# Worked Problems in Antibody Design: An Archaeal uL13

The target is uL13, an archaeal protein of the large ribosomal subunit; the sequence shown may be one domain of it.

Target sequence: MTEKIIIDAEGGVMGRIAAFAAKQALFGKEVVIVNCEHAAITGSPRRIIEGYQQKRGRGGTAQRGPYFPKSPERVMKRTVRGMLSHTQFRGRAAFKRVICYDAVPAEYQASKKTSMKREIKTKSINLARLSREL

The site combines greasy and basic surface. Helices supply Met14, Arg16, Ala19, Phe20, Lys23, Ile48, Tyr52 and Met83; strands supply Ile41 and Thr42; loops supply Gly43, Ser115, Met116, Arg118 and Thr122. A binder here meets both hydrophobic patches and positive charge.

The binder is an antibody Fv, a heavy-chain and a light-chain variable domain, each numbered sequentially along the chain as shown.

Starting design: VH: EVHLLESGGNLVQPGGSLRLSCAASGFTISNAGMSWVRQAPGKGLEWVSGVDSLFGIIDYADAVKGRFTITRDNSKNTLYLQMNSLRAEDTAIYYCAKGPPFLEGAAFESWGQGTLVTVSS VL: DIQMTQSPSSLSASVGDRVTITCQASQDIIFFLAWYQQKPGKAPELRIYDATTLHTGVPSRFSGSGSGTDFTFTISSLQPEDIATYYCQQYWDTLTTFGPGTKVDIK

The two are predicted to dock like this:
Amino acid sequence: MTEKIIIDAEGGVMGRIAAFAAKQALFGKEVVIVNCEHAAITGSPRRIIEGYQQKRGRGGTAQRGPYFPKSPERVMKRTVRGMLSHTQFRGRAAFKRVICYDAVPAEYQASKKTSMKREIKTKSINLARLSREL
Amino acid sequence: EVHLLESGGNLVQPGGSLRLSCAASGFTISNAGMSWVRQAPGKGLEWVSGVDSLFGIIDYADAVKGRFTITRDNSKNTLYLQMNSLRAEDTAIYYCAKGPPFLEGAAFESWGQGTLVTVSS
Amino acid sequence: DIQMTQSPSSLSASVGDRVTITCQASQDIIFFLAWYQQKPGKAPELRIYDATTLHTGVPSRFSGSGSGTDFTFTISSLQPEDIATYYCQQYWDTLTTFGPGTKVDIK
């Protein structure tokens, strides 16, 4: 239960990073995700930006359910939440074990990190750019 | 209980058009990743198209890009596949499949029974 | 594209036998692999996801193992109702792909 894993999100696909993090947290590990601002969403940047803008600004005051965050670490953490059952204790406990950072905090600069970097052959946008366009 | 019910499969001539429907119950379609997966007679499974719920991203397999259009109608809780310029190689059972709400590439936890599309002259 | 292969393409075994099917990915997919059972004339059904996790309601005789590029699906004691074709699926890439299938029959 005291095992910790540090995931470097740079160059990786956000949904895959979040799924990996959720699985590690369900095994009882503490999970730290760094460089969330450099994680990618695959697809047309324009369509992704417009789609997320619509979710955040739909009707202004007609927001249904959870707030759609802007910052990269909160977008990543929300994606992890979507992969865990928050109606069960194990899912809620696993979610609490996940901590996300936009960049690399000083305390993790020298730490060994697990990379999920991959060659992305299609159009993509990183979370830093998504955040700027919102 | 999650249920997916496909309809609209038919016999059509090459070059023809067909629209498949997938009626969903037991969940809200806008909260799930939804896909069409097909299986030619005696062959394996091939992903055709999908849409995620988080960012509204739509994608298509290369073999159908430009000919097929996936849409969903949240008010009817229904997924559609508009198929144009049909070819013999599009002959297959078409399944509707449900996954988690993020980008495509999750496991398909629920499947419909399929609807048969036959393209022949 | 990530290409998936399966071995063997078909097998016959007796009731009670241990059955092992393998799946290989053309590149590292970590654990983003699922196994499906498709009985004749039926839709596929999810059995294993994330390489090793049993889907809800799946009998404990089914198991999955492996990571990276090499994955294994095991039926510890084959039952008559396990006659089916089994498919692996990678979902590491947004363009998800399936293995060609392994047909399992009873002798």

All structures here, and every gain, loss or tie, are computed estimates, not measurements. The starting design's predicted placement on the target is uncertain. Each mutant below is compared with the current lead, which at first is this starting design.

## 1. Light-chain F31M

Light-chain Phe31 sits in CDR-L1. With the starting pose uncertain, its contacts cannot be stated reliably. What happens when methionine replaces this aromatic ring?

Result: The mutant is predicted to bind better and becomes the current lead. Met31 now rests against target Phe20 and Lys23. A likely reason is that a flexible, nonpolar side chain suits the ring of Phe20 and the carbon chain of Lys23.

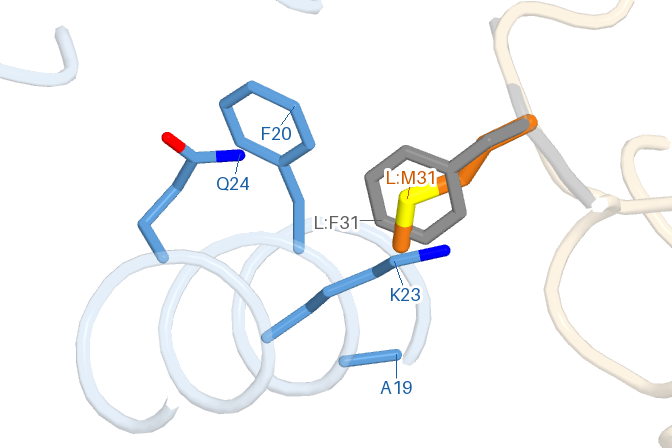
Light-chain F31M, with the old side chain in gray, the new one in orange and target residues Ala19, Phe20, Lys23 and Gln24 in blue. Each close-up shows one of several predicted models, with close polar atoms joined by dashes; the text follows the consensus of the predictions, so the two can differ.

## 2. Light-chain W92E

Light-chain Trp92, in CDR-L3, lies against target Arg16, Met116 and Arg118, and its backbone hydrogen-bonds to both arginines. Can glutamate, with a charge opposite to theirs, take over?

Result: No; the mutant is predicted to bind far worse, and the lead stays. The model no longer places the complex confidently, so no new contacts can be read. The loss of a large aromatic surface probably outweighs any benefit from the negative charge.

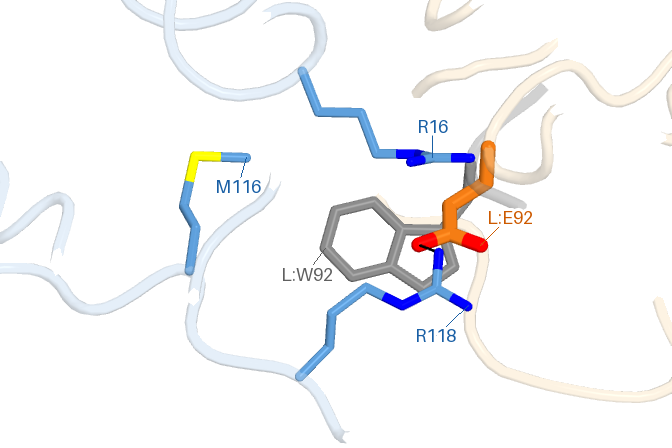
Light-chain W92E beside target residues Arg16, Met116 and Arg118.

## 3. Heavy-chain F55L

Heavy-chain Phe55, in CDR-H2, touches target Met14, Ile41, Ile48 and Tyr52. Leucine is also hydrophobic, but smaller and not aromatic. Is that enough?

Result: The mutant is predicted to bind worse, so the lead is unchanged. Leu55 keeps Ile41 and Tyr52 but loses Met14 and Ile48. Elsewhere, the salt bridge between heavy-chain Glu104 and target Arg16 disappears. The smaller side chain probably covers less of the greasy patch.

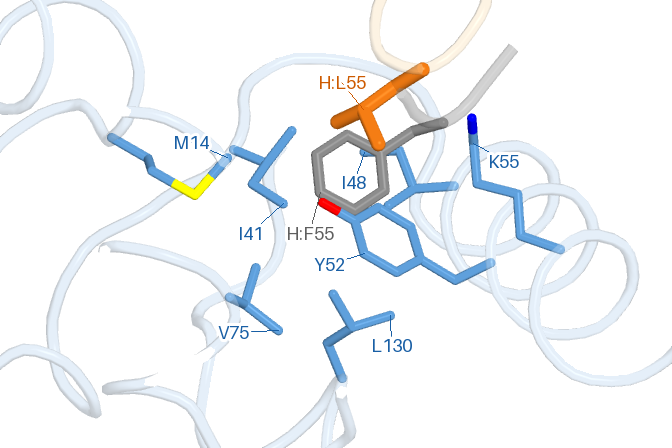
Heavy-chain F55L among target residues including Met14, Ile41, Ile48 and Tyr52.

## 4. Light-chain W92Q

Light-chain Trp92 returns, with the same contacts to target Arg16, Met116 and Arg118. Glutamine is polar but uncharged. How does it compare with the tryptophan?

Result: This mutant, too, is predicted to bind far worse, and the lead holds. Again there is no reliable pose from which to read contacts. Glutamine cannot replace the broad aromatic surface, which is the likely problem.

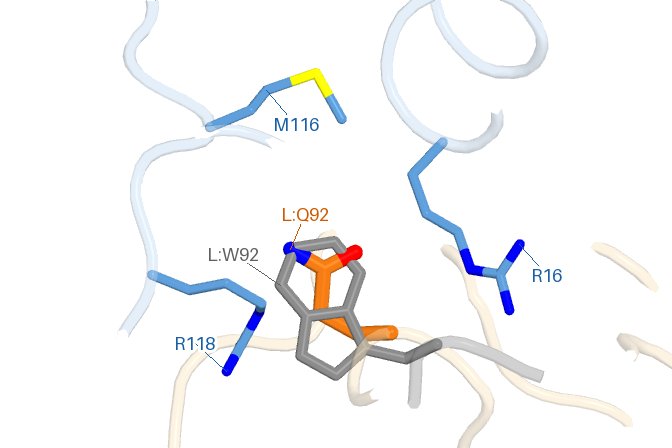
Light-chain W92Q beside target residues Arg16, Met116 and Arg118.

## 5. Heavy-chain P101Q

Heavy-chain Pro101, in CDR-H3, makes only a marginal contact with target Gly82. Does exchanging this rigid residue for a flexible, polar glutamine matter?

Result: The mutant is predicted to bind about as well as the current lead, which is kept. Gln101 has no lasting contact with the target. Elsewhere, heavy-chain Ile57 gains Gly43, while Phe55 loses Met14 and Glu104 loses its salt bridge with Arg16. The neutral result fits a position that contributes little directly.

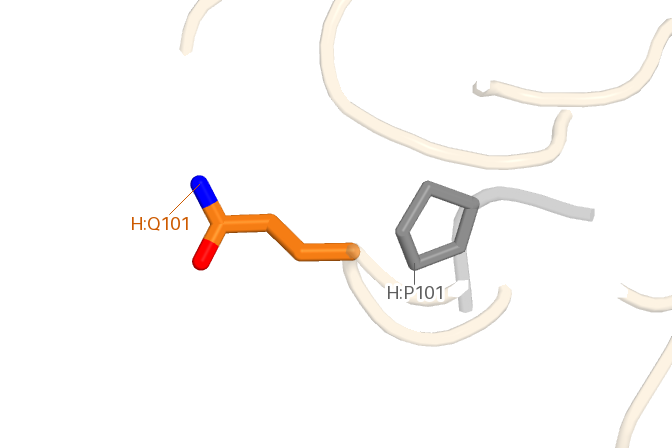
Heavy-chain P101Q, with the old binder laid onto the new pose; no target residue is close enough to be drawn.

## 6. Light-chain T94D

Light-chain Thr94, in CDR-L3, has only slight contact with target Thr42 and Arg118. What does a negative charge do here?

Result: The mutant is predicted to bind better and becomes the current lead. Asp94 forms salt bridges with target Arg16 and Arg118 and a hydrogen bond to Thr122. Attraction between opposite charges is the likely reason.

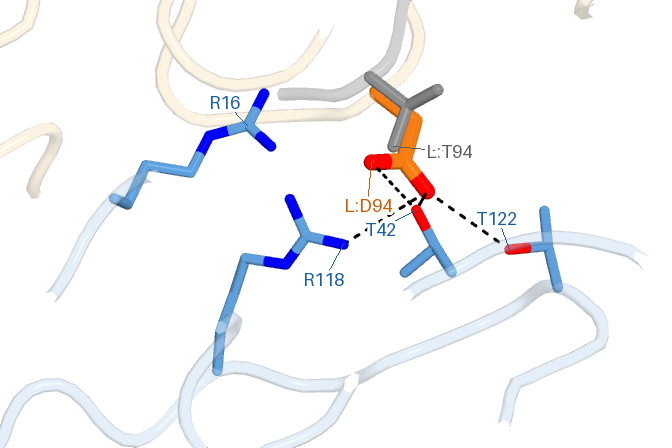
Light-chain T94D with target residues Arg16, Thr42, Arg118 and Thr122.

## 7. Light-chain I30Y

Light-chain Ile30, in CDR-L1, nestles against target Phe20 and Met116. Tyrosine is larger, aromatic and able to hydrogen-bond. Is it an improvement?

Result: The mutant is predicted to bind worse, and the lead stays. Tyr30 keeps Met116 and its side chain hydrogen-bonds to the backbone of Ser115, but the contact with Phe20 is gone. Heavy-chain Leu103 gains Gly15. The lost hydrophobic contact may cost more than the new hydrogen bond returns.

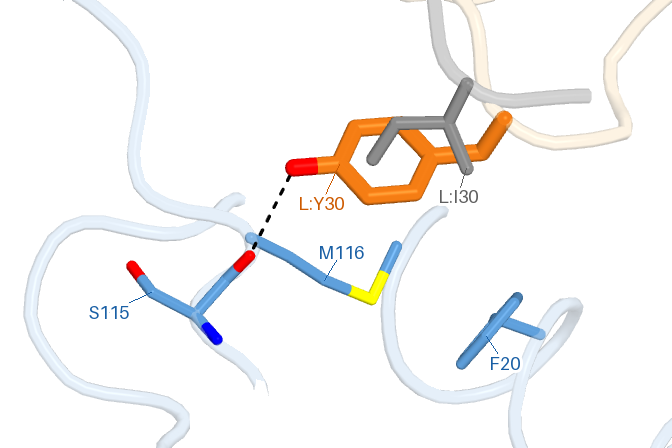
Light-chain I30Y with target residues Phe20, Ser115 and Met116.

## 8. Heavy-chain I57T

Heavy-chain Ile57, in CDR-H2, leans on target Ile48. Threonine has a similar shape but carries a hydroxyl group. Does the swap help or hurt?

Result: The mutant is predicted to bind better and is the new current lead. Thr57 contacts Gly43 instead of Ile48. Heavy-chain Phe55 gains Gly51 but loses Met14, and the backbone hydrogen bond from heavy-chain Ser53 to Lys55 is lost. Threonine's polarity may suit this loop edge better, though the contacts alone do not settle it.

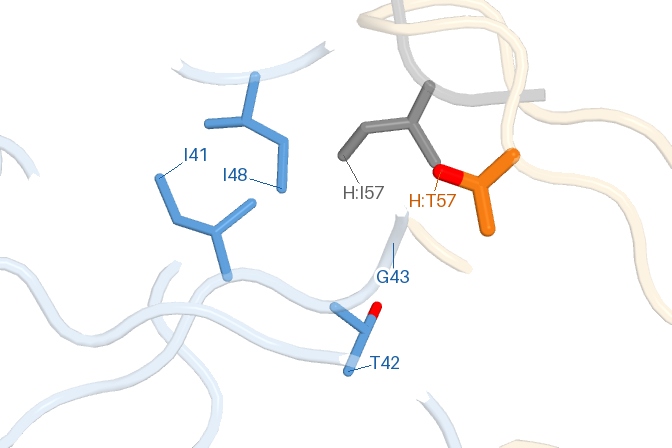
Heavy-chain I57T near target residues Ile41, Thr42, Gly43 and Ile48.

## 9. Light-chain D94F

In the current lead, light-chain Asp94 forms a salt bridge with target Arg118. Could a large aromatic ring do better here?

Result: The mutant is predicted to bind far worse, so the lead remains. Phe94 has only faint contact with Arg118 and Thr122, and heavy-chain Phe55 loses Gly51. The ring cannot supply the negative charge that pairs with arginine, a likely cause of the drop.

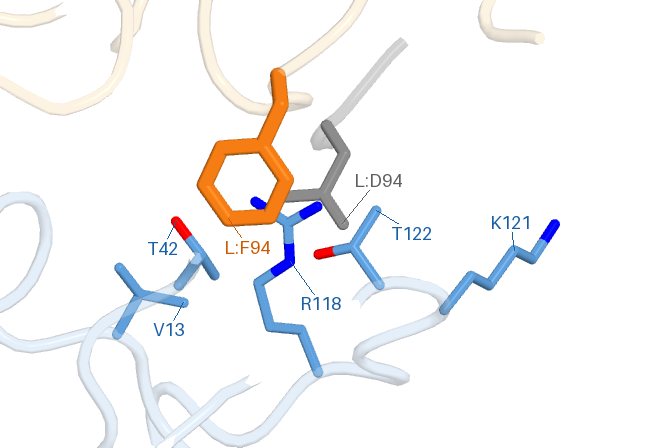
Light-chain D94F with target residues including Thr42, Arg118, Lys121 and Thr122.

## 10. Light-chain W92K

Light-chain Trp92 still covers target Arg16, Met116 and Arg118, with backbone hydrogen bonds to both arginines. What if lysine, long and positively charged, replaces it?

Result: The mutant is predicted to bind far worse, and the lead does not change. Its pose is too uncertain to give contacts. Lysine lacks the aromatic surface and adds positive charge beside two arginines, an unfavorable combination.

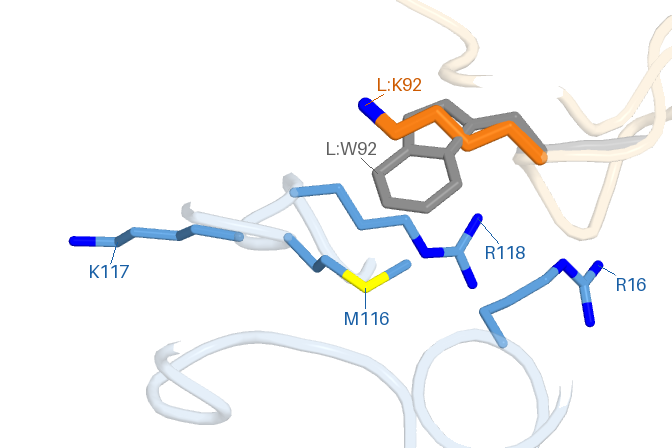
Light-chain W92K, laid onto the earlier design's pose, near target residues Arg16, Met116, Lys117 and Arg118.

## 11. Heavy-chain F102G / light-chain I30Y / light-chain T96S

Three mutations arrive together. Heavy-chain Phe102, in CDR-H3, touches target Met83; light-chain Ile30 touches Phe20 and Met116; light-chain Thr96, in CDR-L3, has no steady contact. What does the set do to the current lead?

Result: The triple mutant is predicted to bind better and becomes the current lead. Gly102 and Ser96 make no steady contact. Tyr30 touches both Phe20 and Met116, and its side chain hydrogen-bonds to the backbone of Ser115. Elsewhere, heavy-chain Leu103 gains Gly15, light-chain Phe32 gains Phe20 and Asp94 gains a salt bridge with Arg16; heavy-chain Phe55 loses Gly51 and Glu104 loses a backbone hydrogen bond to Arg16. The gain belongs to the set, since no variant here separates the three.

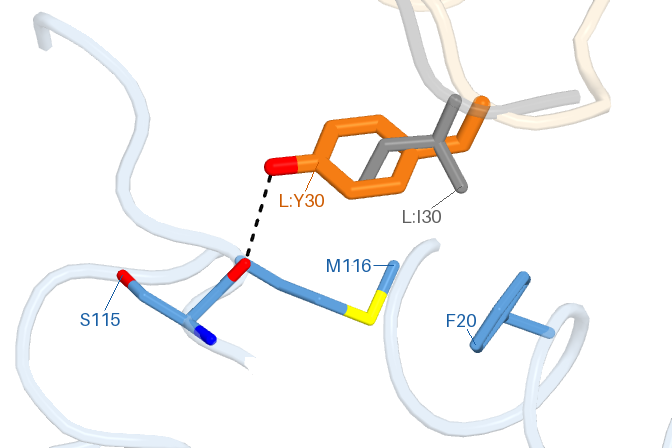
Light-chain I30Y, one of the three mutations, with target residues Phe20, Ser115 and Met116.

## 12. Light-chain D94A

Light-chain Asp94 now forms salt bridges with both target Arg16 and Arg118. What remains if alanine removes the charge?

Result: The mutant is predicted to bind worse, and the lead is retained. Ala94 only grazes Arg118, although heavy-chain Glu104 gains a backbone hydrogen bond to Arg16. Losing the charge pairing is the likely cost.

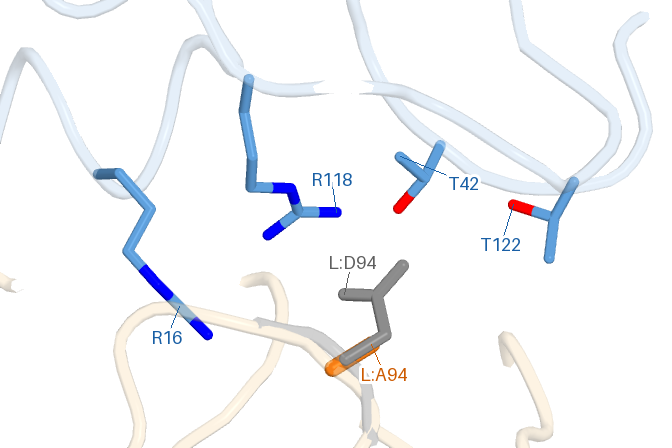
Light-chain D94A with target residues Arg16, Thr42, Arg118 and Thr122.

## 13. Light-chain D94S

Serine is small like alanine, but polar. Can it stand in for light-chain Asp94 and its salt bridges with target Arg16 and Arg118?

Result: The mutant is predicted to bind worse, leaving the lead in place. Ser94 makes only weak contact with the two arginines, while heavy-chain Phe55 gains Gly51. Polarity without a negative charge appears insufficient.

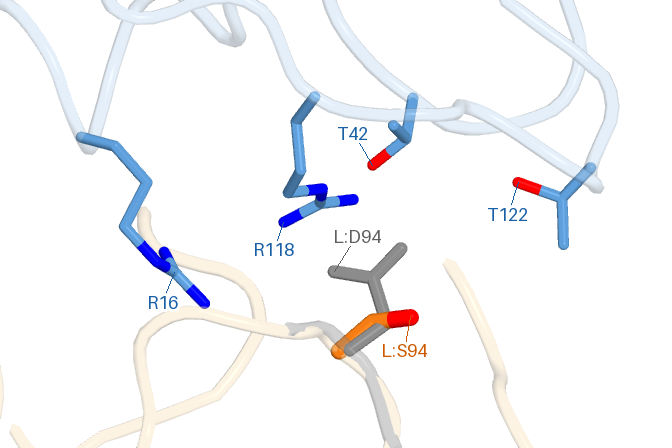
Light-chain D94S with target residues Arg16, Thr42, Arg118 and Thr122.

## 14. Light-chain D94I

Isoleucine would trade light-chain Asp94's salt bridges with target Arg16 and Arg118 for a branched, greasy side chain. Is that a fair exchange?

Result: The mutant is predicted to bind far worse, and the lead stands. Ile94 settles against Thr42; heavy-chain Leu103 loses Gly15 and light-chain Phe32 loses Phe20. A hydrophobic side chain cannot replace the charge pairing, which probably explains at least part of the loss.

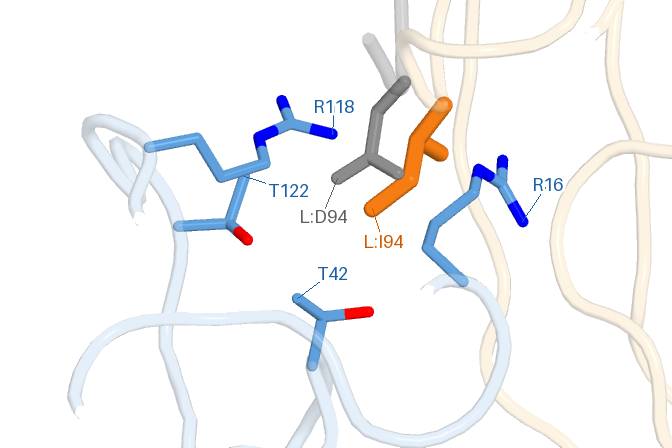
Light-chain D94I with target residues Arg16, Thr42, Arg118 and Thr122.

## 15. Light-chain F32E

Light-chain Phe32, in CDR-L1, lies against target Arg16, Ala19 and Phe20. Glutamate could attract the arginine but gives up the ring. Which matters more?

Result: The mutant is predicted to bind far worse, so the lead is kept. No dependable pose remains for reading contacts. Placing a charge where Ala19 and Phe20 offer a nonpolar surface is the likely fault.

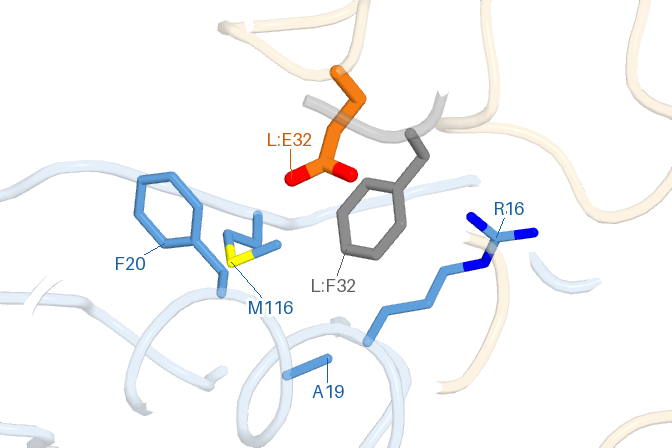
Light-chain F32E with target residues Arg16, Ala19, Phe20 and Met116.

## 16. Light-chain D93V

Light-chain Asp93, in CDR-L3, makes only passing contact with target Arg16 and Arg118. Would a hydrophobic valine be any better?

Result: The mutant is predicted to bind worse, and the lead is unchanged. Val93 does rest on Arg118, but light-chain Phe32 loses Phe20. Removing a negative charge near two arginines may contribute, even though Asp93 itself touches them little.

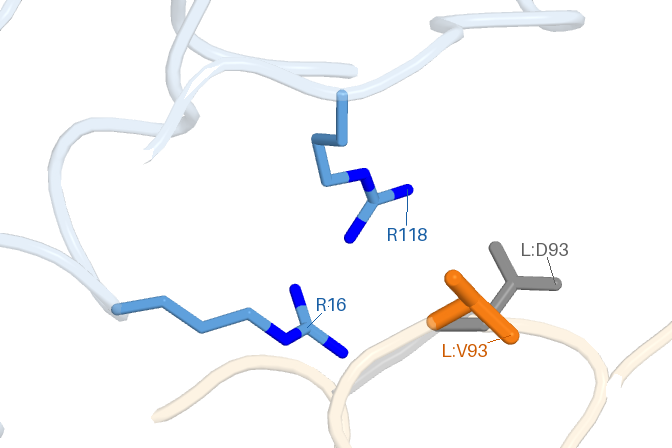
Light-chain D93V with target residues Arg16 and Arg118.

## The final design

The overall best is the triple mutant from problem 11, which also carries light-chain F31M, light-chain T94D and heavy-chain I57T. It is predicted to bind far better than the starting design, and its modelled pose is confident.

Final design: VH: EVHLLESGGNLVQPGGSLRLSCAASGFTISNAGMSWVRQAPGKGLEWVSGVDSLFGTIDYADAVKGRFTITRDNSKNTLYLQMNSLRAEDTAIYYCAKGPPGLEGAAFESWGQGTLVTVSS VL: DIQMTQSPSSLSASVGDRVTITCQASQDIYMFLAWYQQKPGKAPELRIYDATTLHTGVPSRFSGSGSGTDFTFTISSLQPEDIATYYCQQYWDDLSTFGPGTKVDIK

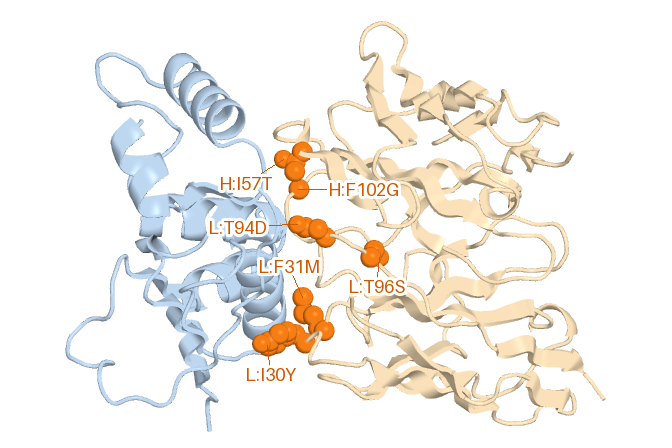
The whole final complex, with the target in pale blue, the binder in pale orange and the side chains that differ from the start as orange spheres.

## What this target wants from a binder

The predictions favor a light chain that pairs aromatic surface with negative charge. At light-chain 92, they favor tryptophan over Arg16, Met116 and Arg118; acidic, neutral polar and basic replacements all fare far worse. At light-chain 94, they favor aspartate facing Arg16 and Arg118. Threonine, alanine and serine are weaker there, and the bulky hydrophobics phenylalanine and isoleucine are the ones to avoid most. Aspartate at 93 is also preferred to valine.

In CDR-L1, the predictions favor phenylalanine at 32, against Ala19 and Phe20, and disfavor glutamate. Methionine at 31 is preferred to phenylalanine. Tyrosine at 30 remains an open question: it does worse alone in an earlier lead, yet belongs to the successful triple mutant.

On the heavy chain, the predictions favor phenylalanine at 55, filling the patch of Ile41, Ile48 and Tyr52 better than leucine. Threonine at 57 is preferred to isoleucine; in the final model it touches Gly43, and its side chain hydrogen-bonds to the backbone of Thr42. Position 101 tolerates proline or glutamine about equally, so it is a poor place to seek large gains.